Tuning a nanobody against a ferredoxin

The target is a ferredoxin from Alphaproteobacteria: MTRLVFIEPSGNRCEIDAADGESVMQAATAKGIAGIDAECGGSCMCATCHCLVVDAVNPLPDMQSAEADTLEFTAHQMHDNSRLTCQLTVTPTMDGTVFQVIGR

The starting nanobody, numbered sequentially along its chain: QVQLVQSGGGLVQAGGSLRLSCAASVRLSDISLMGWYRQAPGKQRELVADIFRNGDLLYADSGKGRFTISRDNAKNTVYLQMNRLKPEDTAVYYCHAVPRGSSSGGAWGQGTQVTVSS

This is the structural model for those sequences.
Amino acid sequence: MTRLVFIEPSGNRCEIDAADGESVMQAATAKGIAGIDAECGGSCMCATCHCLVVDAVNPLPDMQSAEADTLEFTAHQMHDNSRLTCQLTVTPTMDGTVFQVIGR
Amino acid sequence: QVQLVQSGGGLVQAGGSLRLSCAASVRLSDISLMGWYRQAPGKQRELVADIFRNGDLLYADSGKGRFTISRDNAKNTVYLQMNRLKPEDTAVYYCHAVPRGSSSGGAWGQGTQVTVSS
């Protein structure tokens, strides 16, 4: 189990224990984190799982071109620390990572 | 624990301006994210603006083009300049901070009432 922290759209902080091997989006939605949607089922076609990486102990995996394209052209606002959480697989190296939920 | 002390706010006529301040008890370099939220009566608290440690800014649509977030690292203070205020901007405004470190809790300021009269 890997501990992840989410800042919901309201500013509320939620800490969850996520199973290794599932996507960050799957872990968040299973725990009821507000503002994260799985409308496209993790296909990287929408930005409803968009989060900003606020703090991370270890570097997250590099963004692939499909993720970057979706953030650039579909997300409401893309930032340097933007990630689509459906494209992030939970691993122990992510323990303590803090995401701010954007949802688009 | 980070403590946040807010100042500013008050009553202003529509079209007016206000500047909110939020002083942190720690250096801003020890904070990953600071920002402003607001809560109008009967509504959920919503993001207004964020400033990240690296200087990146995020603005919610509600204040687009009217609000500016900034910081003064020497004073450990973040500001929200609100211009061309509208009655729908009436809310309690809260400063929020996320300290660096995976085990850090978030911190909230005490809240500041902003009232915009028509």
């Amino acid at each position: 189990m890997t501990r992840l922290v989410f800042i919901e759209p309201s500013g509320n902080r939620c800490e969850i224990d996520a199973a290794d091997g599932e996507s960050v989006m799957q872990a968040a939605t299973a725990k009821g984190i507000a503002g994260i949607d799985a409308e496209c089922g993790g296909s990287c076609m929408c930005a409803t799982c968009h989060c900003l990486v606020v703090d991370a102990v270890n570097p997250l995996p590099d963004m692939q071109s499909a993720e970057a394209d979706t953030l650039e052209f579909t997300a409401h606002q893309m930032h340097d620390n933007s990630r689509l959480t459906c494209q992030l697989t939970v691993t122990p190296t992510m323990d303590g990572t803090v995401f701010q939920v954007i949802g688009r | 624990q980070v403590q946040l002390v807010q100042s500013g706010g008050g009553l202003v006529q529509a079209g007016g301006s206000l500047r909110l301040s939020c002083a942190a008890s720690v250096r801003l370099s020890d904070i990953s994210l600071m920002g402003w939220y607001r809560q109008a009566p009967g509504k959920q608290r919503e993001l207004v603006a964020d400033i990240f440690r690296n200087g990146d800014l995020l603005y919610a649509d509600s204040g687009k083009g009217r609000f500016t977030i900034s910081r003064d690292n020497a004073k450990n203070t973040v500001y929200l300049q609100m211009n061309r205020l509208k009655p729908e901007d009436t809310a309690v405004y809260y400063c929020h901070a996320v300290p660096r470190g995976s085990s850090s809790g978030g911190a909230w300021g005490q809240g500041t009432q902003v009232t915009v009269s028509s």

All structures and binding effects described here are computed predictions, and none has been checked by experiment.

The first candidate changes binder Ser102 to Arg in CDR3, and its predicted affinity is similar to that of the parent sequence, meaning the best design so far. The serine only grazes target Asp55, while the arginine sits near target Arg3, another positive charge. It finds no favorable partner, and Ser102 stays.

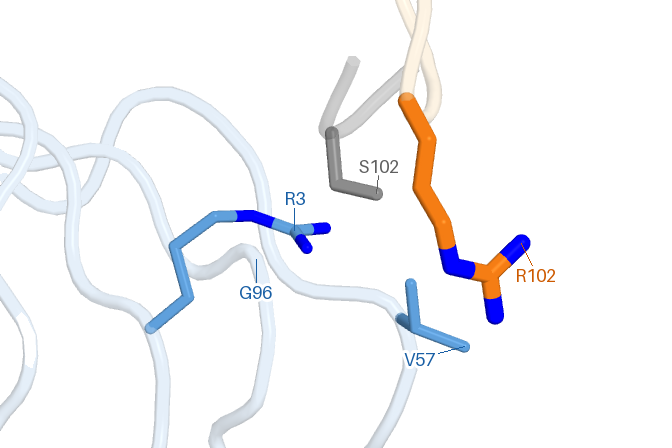
Ser102 to Arg, with the old side chain in gray, the new one in orange, and target Arg3, Val57 and Gly96 in blue. Here and below, any dashes link polar atoms that lie close in one sampled model; the text follows the consensus of the predictions, so the two can differ.

When Ser102 to Trp is introduced into the parent sequence, predicted binding holds steady. The large ring lies against target Arg3, Val5, Glu15 and Gly96, and the residue's backbone hydrogen-bonds to target Arg13. Added contact does not always bring a gain, and the change is set aside.

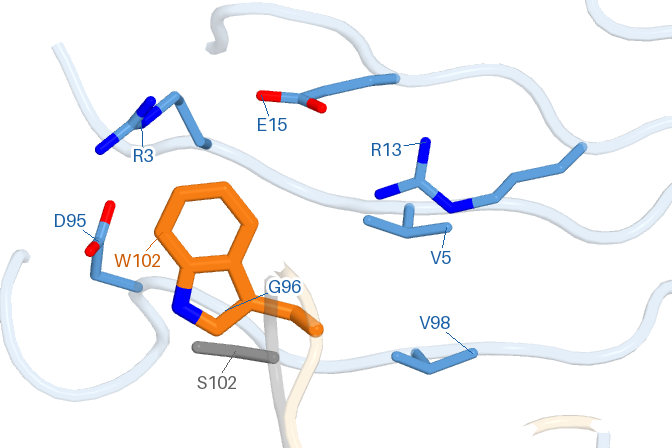
Ser102 to Trp, with target residues including Arg3, Val5, Arg13, Glu15 and Gly96.

In this binder, Gly105 to Ile in CDR3 does not alter modeled binding. The glycine brushes target Arg13, and the isoleucine makes no lasting contact, so its hydrophobic bulk apparently goes unused. Gly105 stays.

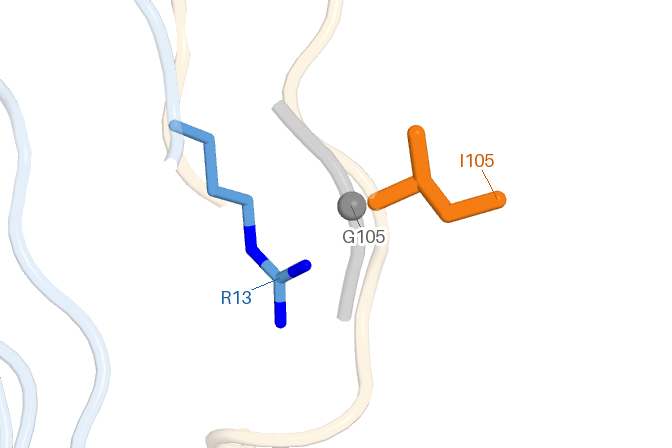
Gly105 to Ile, with target Arg13.

I'd call Ser32 to Ala in CDR1 neutral for predicted binding. The serine rests against target Val54 and the alanine against neighboring Asp55, which suggests that the hydroxyl contributes little. The parent sequence is unchanged.

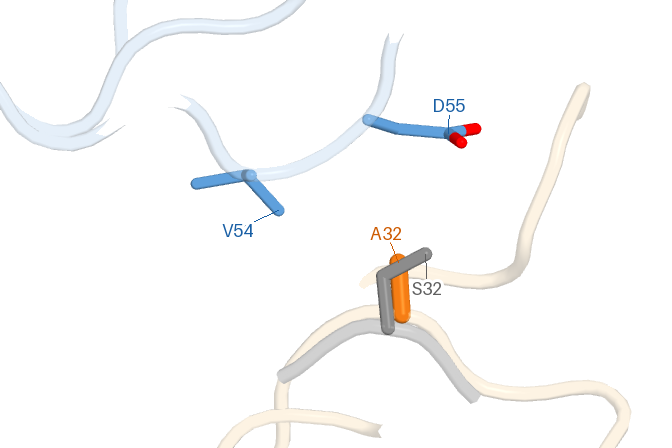
Ser32 to Ala, with target Val54 and Asp55.

The candidate combining Ser32 to Asn, Asp56 to Asn in CDR2 and Ser102 to Thr has lower predicted affinity than the parent sequence. Asn32 keeps the contact with target Val54 and adds a hydrogen bond to target Asp55. Asn56 removes a negative charge near target Asp80 but only skims that loop, and Thr102 has no stable contact. Elsewhere, binder Asp50 loses its hydrogen bond to target Gln100. That loss may outweigh the new bond, but no single change can be blamed, and all three are dropped.

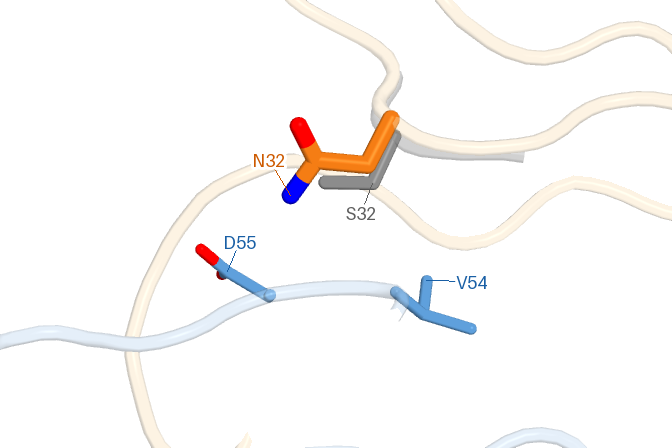
Ser32 to Asn, with target Val54 and Asp55.

When Asp56 to Ser is introduced alone, computed binding stays about level. The serine removes the like-charge pairing with target Asp80 but forms no regular contact of its own. Relieving that repulsion is apparently not enough, and Asp56 stays.

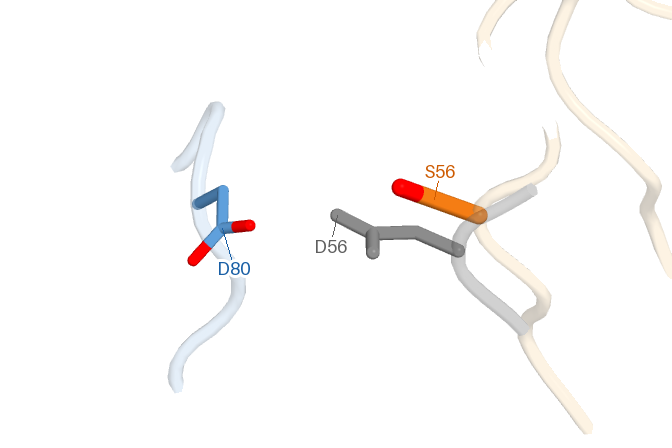
Asp56 to Ser, with target Asp80.

In this binder, Gly106 to Arg in CDR3 sharply reduces predicted binding. The glycine lies just within reach of target Arg13, and with arginine the complex can no longer be modeled reliably. A bulky positive side chain may be repelled there, or the loop may need glycine's flexibility. The change is discarded.

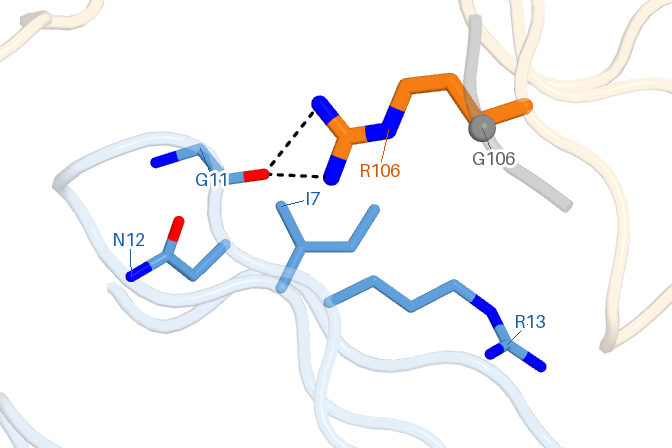
Gly106 to Arg, with target Ile7, Gly11, Asn12 and Arg13.

I'd call Ser104 to Gly in CDR3 a winner for predicted binding. The serine's backbone hydrogen-bonds to target Arg13, whereas the glycine only brushes target Val5, Arg13 and Val98. The binder's own Val98 also loses contact with target Val54. These contacts do not explain the gain, though glycine may let the loop adopt a less strained shape. This candidate becomes the parent sequence.

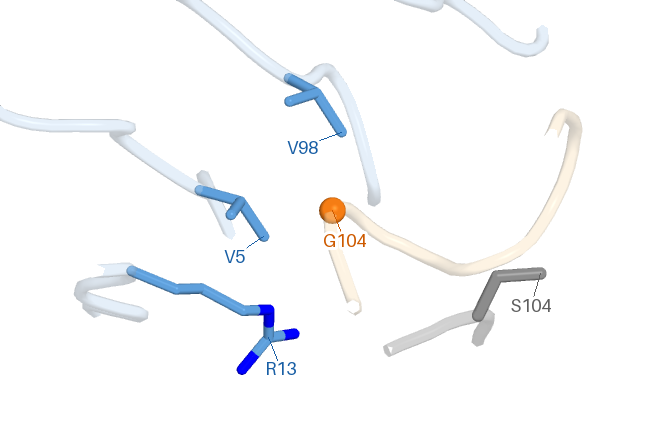
Ser104 to Gly, with the old binder laid onto the new pose beside target Val5, Arg13 and Val98.

The candidate carrying Leu33 to Tyr in CDR1 has far lower predicted affinity than the parent sequence. The leucine makes a hydrophobic contact with target Val54, while the tyrosine leaves the binder without a dependable placement. The larger, more polar ring probably does not fit, and Leu33 stays.

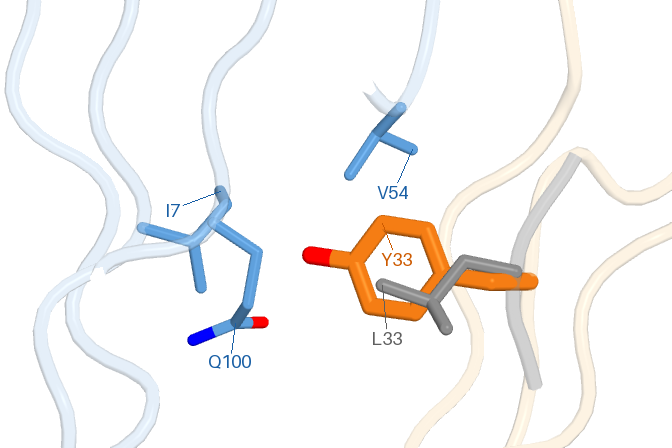
Leu33 to Tyr, with target Ile7, Val54 and Gln100.

When Arg53 to Pro and Leu58 to Val are introduced together in CDR2, predicted binding improves. Neither residue at position 53 holds a contact with the target, and valine leans on target His79 as leucine does. The differences appear elsewhere: binder Phe52 reaches target Val54 and binder Asn54 hydrogen-bonds to target Asp80, while binder Ser103 loses its bond to target Arg3. Proline and branched valine both restrict the backbone, so they may settle the loop, but their contributions cannot be separated. Both are carried forward.

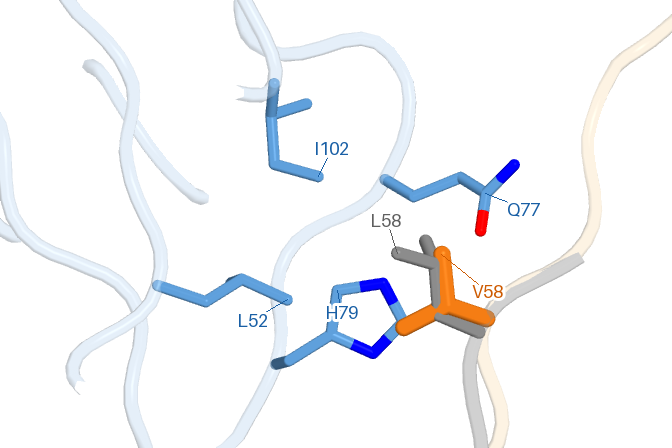
Leu58 to Val, with target Leu52, Gln77, His79 and Ile102.

In this binder, combining Val58 to Leu, Pro99 to Leu in CDR3 and Gly104 to Ser reduces modeled binding. Position 58 still meets target His79, and positions 99 and 104 still touch the target only lightly. Binder Ser32 and Ser103 gain contacts, but binder Phe52 leaves target Val54, and the backbone bond between binder Leu47 and target Pro9 disappears. Undoing two accepted changes is a plausible cause, although Leu99 may share the blame. None is kept.

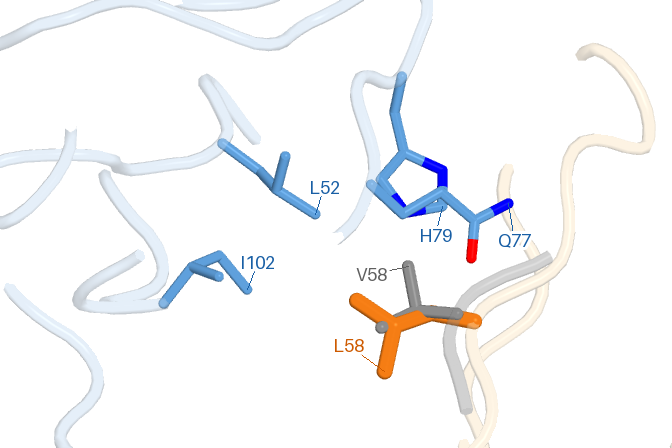
Val58 to Leu, with target Leu52, Gln77, His79 and Ile102.

I'd call Asp56 to Glu neutral for expected binding. In the current parent sequence, the aspartate rests against target His79 and hydrogen-bonds to it and to the backbone of target Asp80. The longer glutamate keeps the His79 interactions and trades the backbone bond for packing against Asp80, with the like charges still close. The exchange looks even, and Asp56 stays.

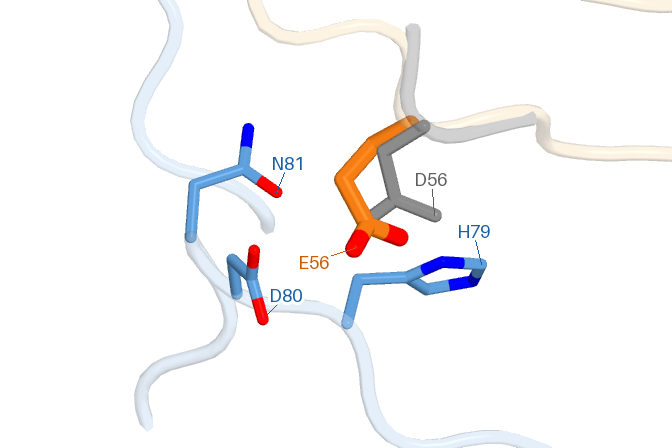
Asp56 to Glu, with target His79, Asp80 and Asn81.

The candidate with Ser102 to Glu has lower predicted affinity than the parent sequence. The faint contact with target Asp55 goes, as do the hydrogen bonds from binder Leu47 to target Pro9 and from binder Asn54 to target Asp80. New contacts by binder Ser32 and His96 apparently do not compensate. A negative charge near Asp55 may nudge the binder aside, and the change is dropped.

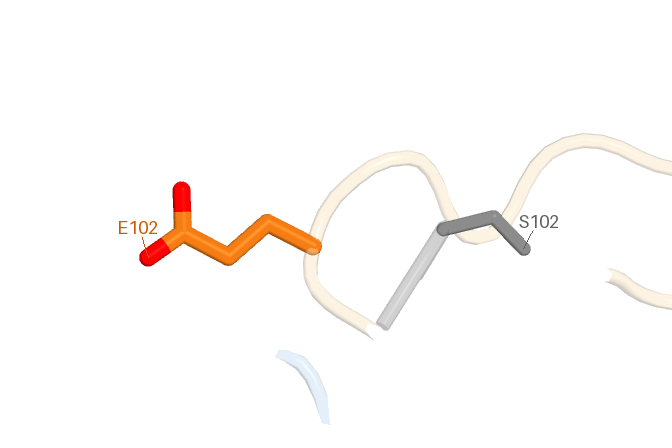
Ser102 to Glu, with the old binder laid onto the new pose and no target residue near enough to draw.

When Phe52 to Gln is introduced in CDR2, predicted binding improves. The phenylalanine lies against target Leu52, Val54 and Asn81. The glutamine keeps the Leu52 contact and hydrogen-bonds to target Asn81 and Gln100, so an amide seems to suit this partly polar patch better than a ring. Binder Pro53 now meets target Val54 as binder Ser32 leaves it, and the hydrogen bonds from binder Leu47 and Asn54 are lost. Gln52 joins the parent sequence.

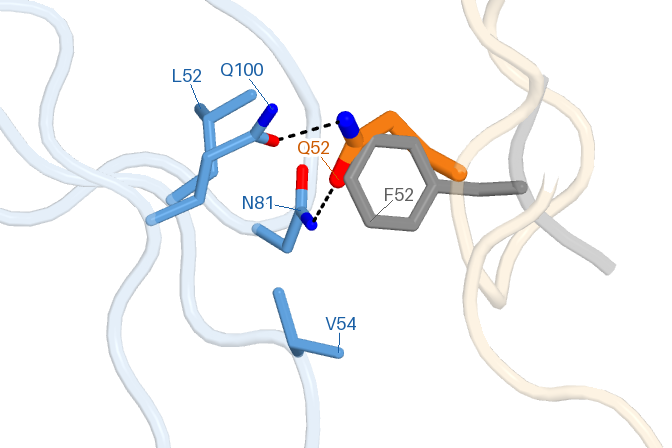
Phe52 to Gln, with target Leu52, Val54, Asn81 and Gln100.

In this binder, Ser102 to Gly does not alter computed binding. Both residues merely graze target Asp55, so the serine side chain appears to add little. The parent sequence keeps Ser102.

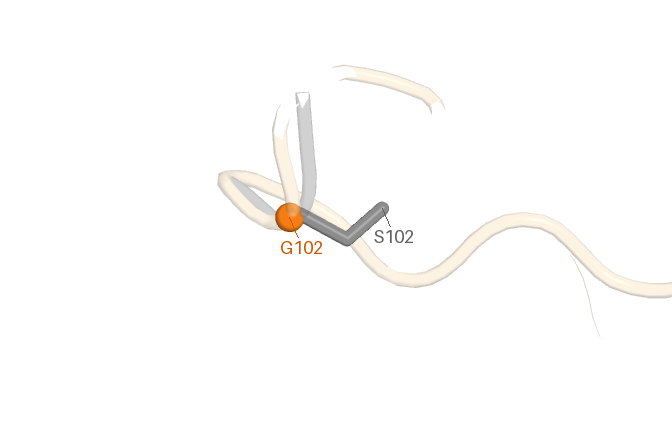
Ser102 to Gly, with no target residue near enough to draw.

I'd call Gly105 to Glu neutral for predicted binding. Where glycine only brushes target Arg13, glutamate lies along it and forms a salt bridge. The cost of drawing both charges away from water may offset their attraction, and the change is not adopted here.

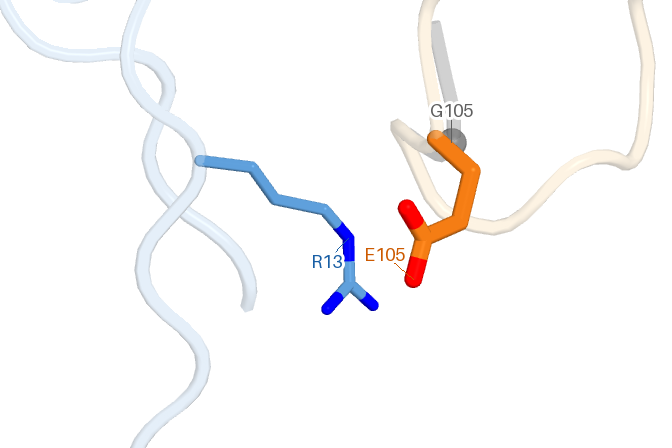
Gly105 to Glu, with target Arg13.

The candidate with Asp56 to His has lower modeled affinity than the parent sequence. The histidine touches and hydrogen-bonds to target Asp80 but gives up the aspartate's hold on target His79, while binder Asp61 gains packing against target His76. Losing His79 may matter in this parent sequence, or the ring may fit poorly, since the small serine is tolerated in an earlier one. Asp56 stays.

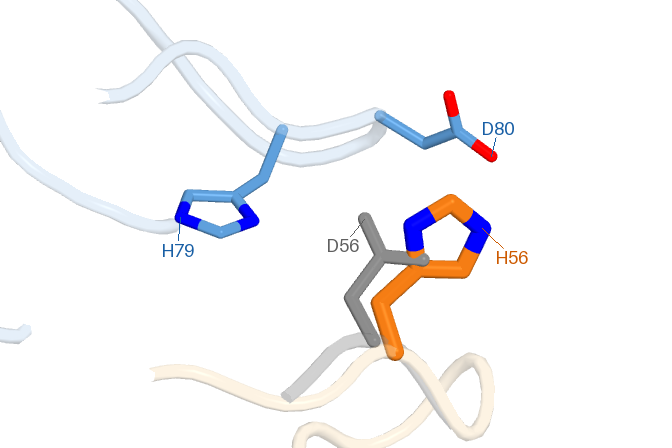
Asp56 to His, with target His79 and Asp80.

When Asp56 to Glu, Pro99 to Ile and Gly105 to Glu are introduced together, predicted binding improves. Glu56 keeps the hydrogen bonds to target His79 and the Asp80 backbone, and adds packing against Asp80. Ile99 just reaches target Asp55, where proline has no lasting contact, and Glu105 again forms its salt bridge with target Arg13. New hydrogen bonds join binder Lys64 to target Gln77 and the backbone of binder Gly104 to target Arg13. Each glutamate is neutral when tried alone and Ile99 is never tried alone, so the gain could come from the isoleucine or from the combination. All three are kept.

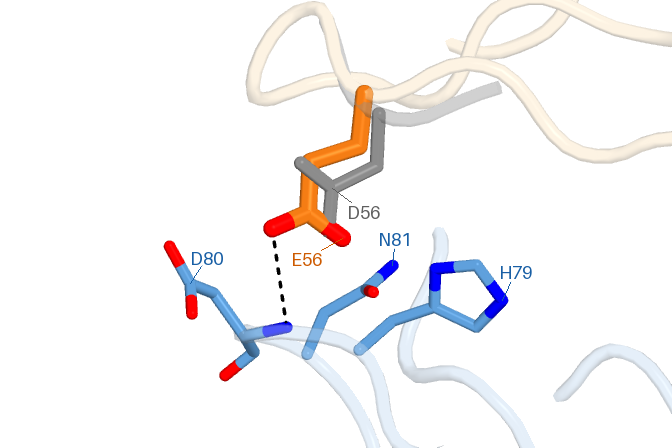
Asp56 to Glu, with target His79, Asp80 and Asn81.

This candidate is the best overall, with a confidently modeled interface and far better predicted binding than the starting nanobody: QVQLVQSGGGLVQAGGSLRLSCAASVRLSDISLMGWYRQAPGKQRELVADIQPNGELVYADSGKGRFTISRDNAKNTVYLQMNRLKPEDTAVYYCHAVIRGSSGEGAWGQGTQVTVSS

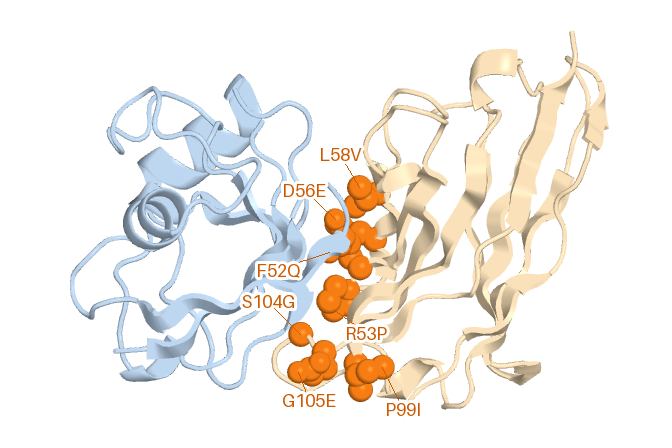
The final complex, with the target in pale blue, the binder in pale orange, and side chains that differ from the start as orange spheres.

Against this target, the predictions favor modest hydrophobic side chains surrounded by well-placed polar ones. Binder Leu33 and Pro53 cover target Val54, while binder Asp50 and Gln52 hydrogen-bond to target Gln100, with Gln52 also bonding to target Asn81. Target His79 is served by binder Val58 and an acidic residue at position 56, despite the nearby charge of target Asp80.

The framework also carries part of the modeled interface, although no candidate tests it. Binder Tyr37, Arg45 and Trp108 meet the target from Ser10 to Asn12, binder Asp61 pairs with target His76 and Arg104, and binder Lys64 bonds to target Gln77. In CDR3, the predictions favor glycine at positions 104 and 106, near target Arg13, and support Ile99 and Glu105 as gains only in combination with each other and Glu56. They argue against tyrosine at binder position 33, arginine at 106, histidine at 56 and glutamate at 102, and against assuming that one more contact will strengthen binding.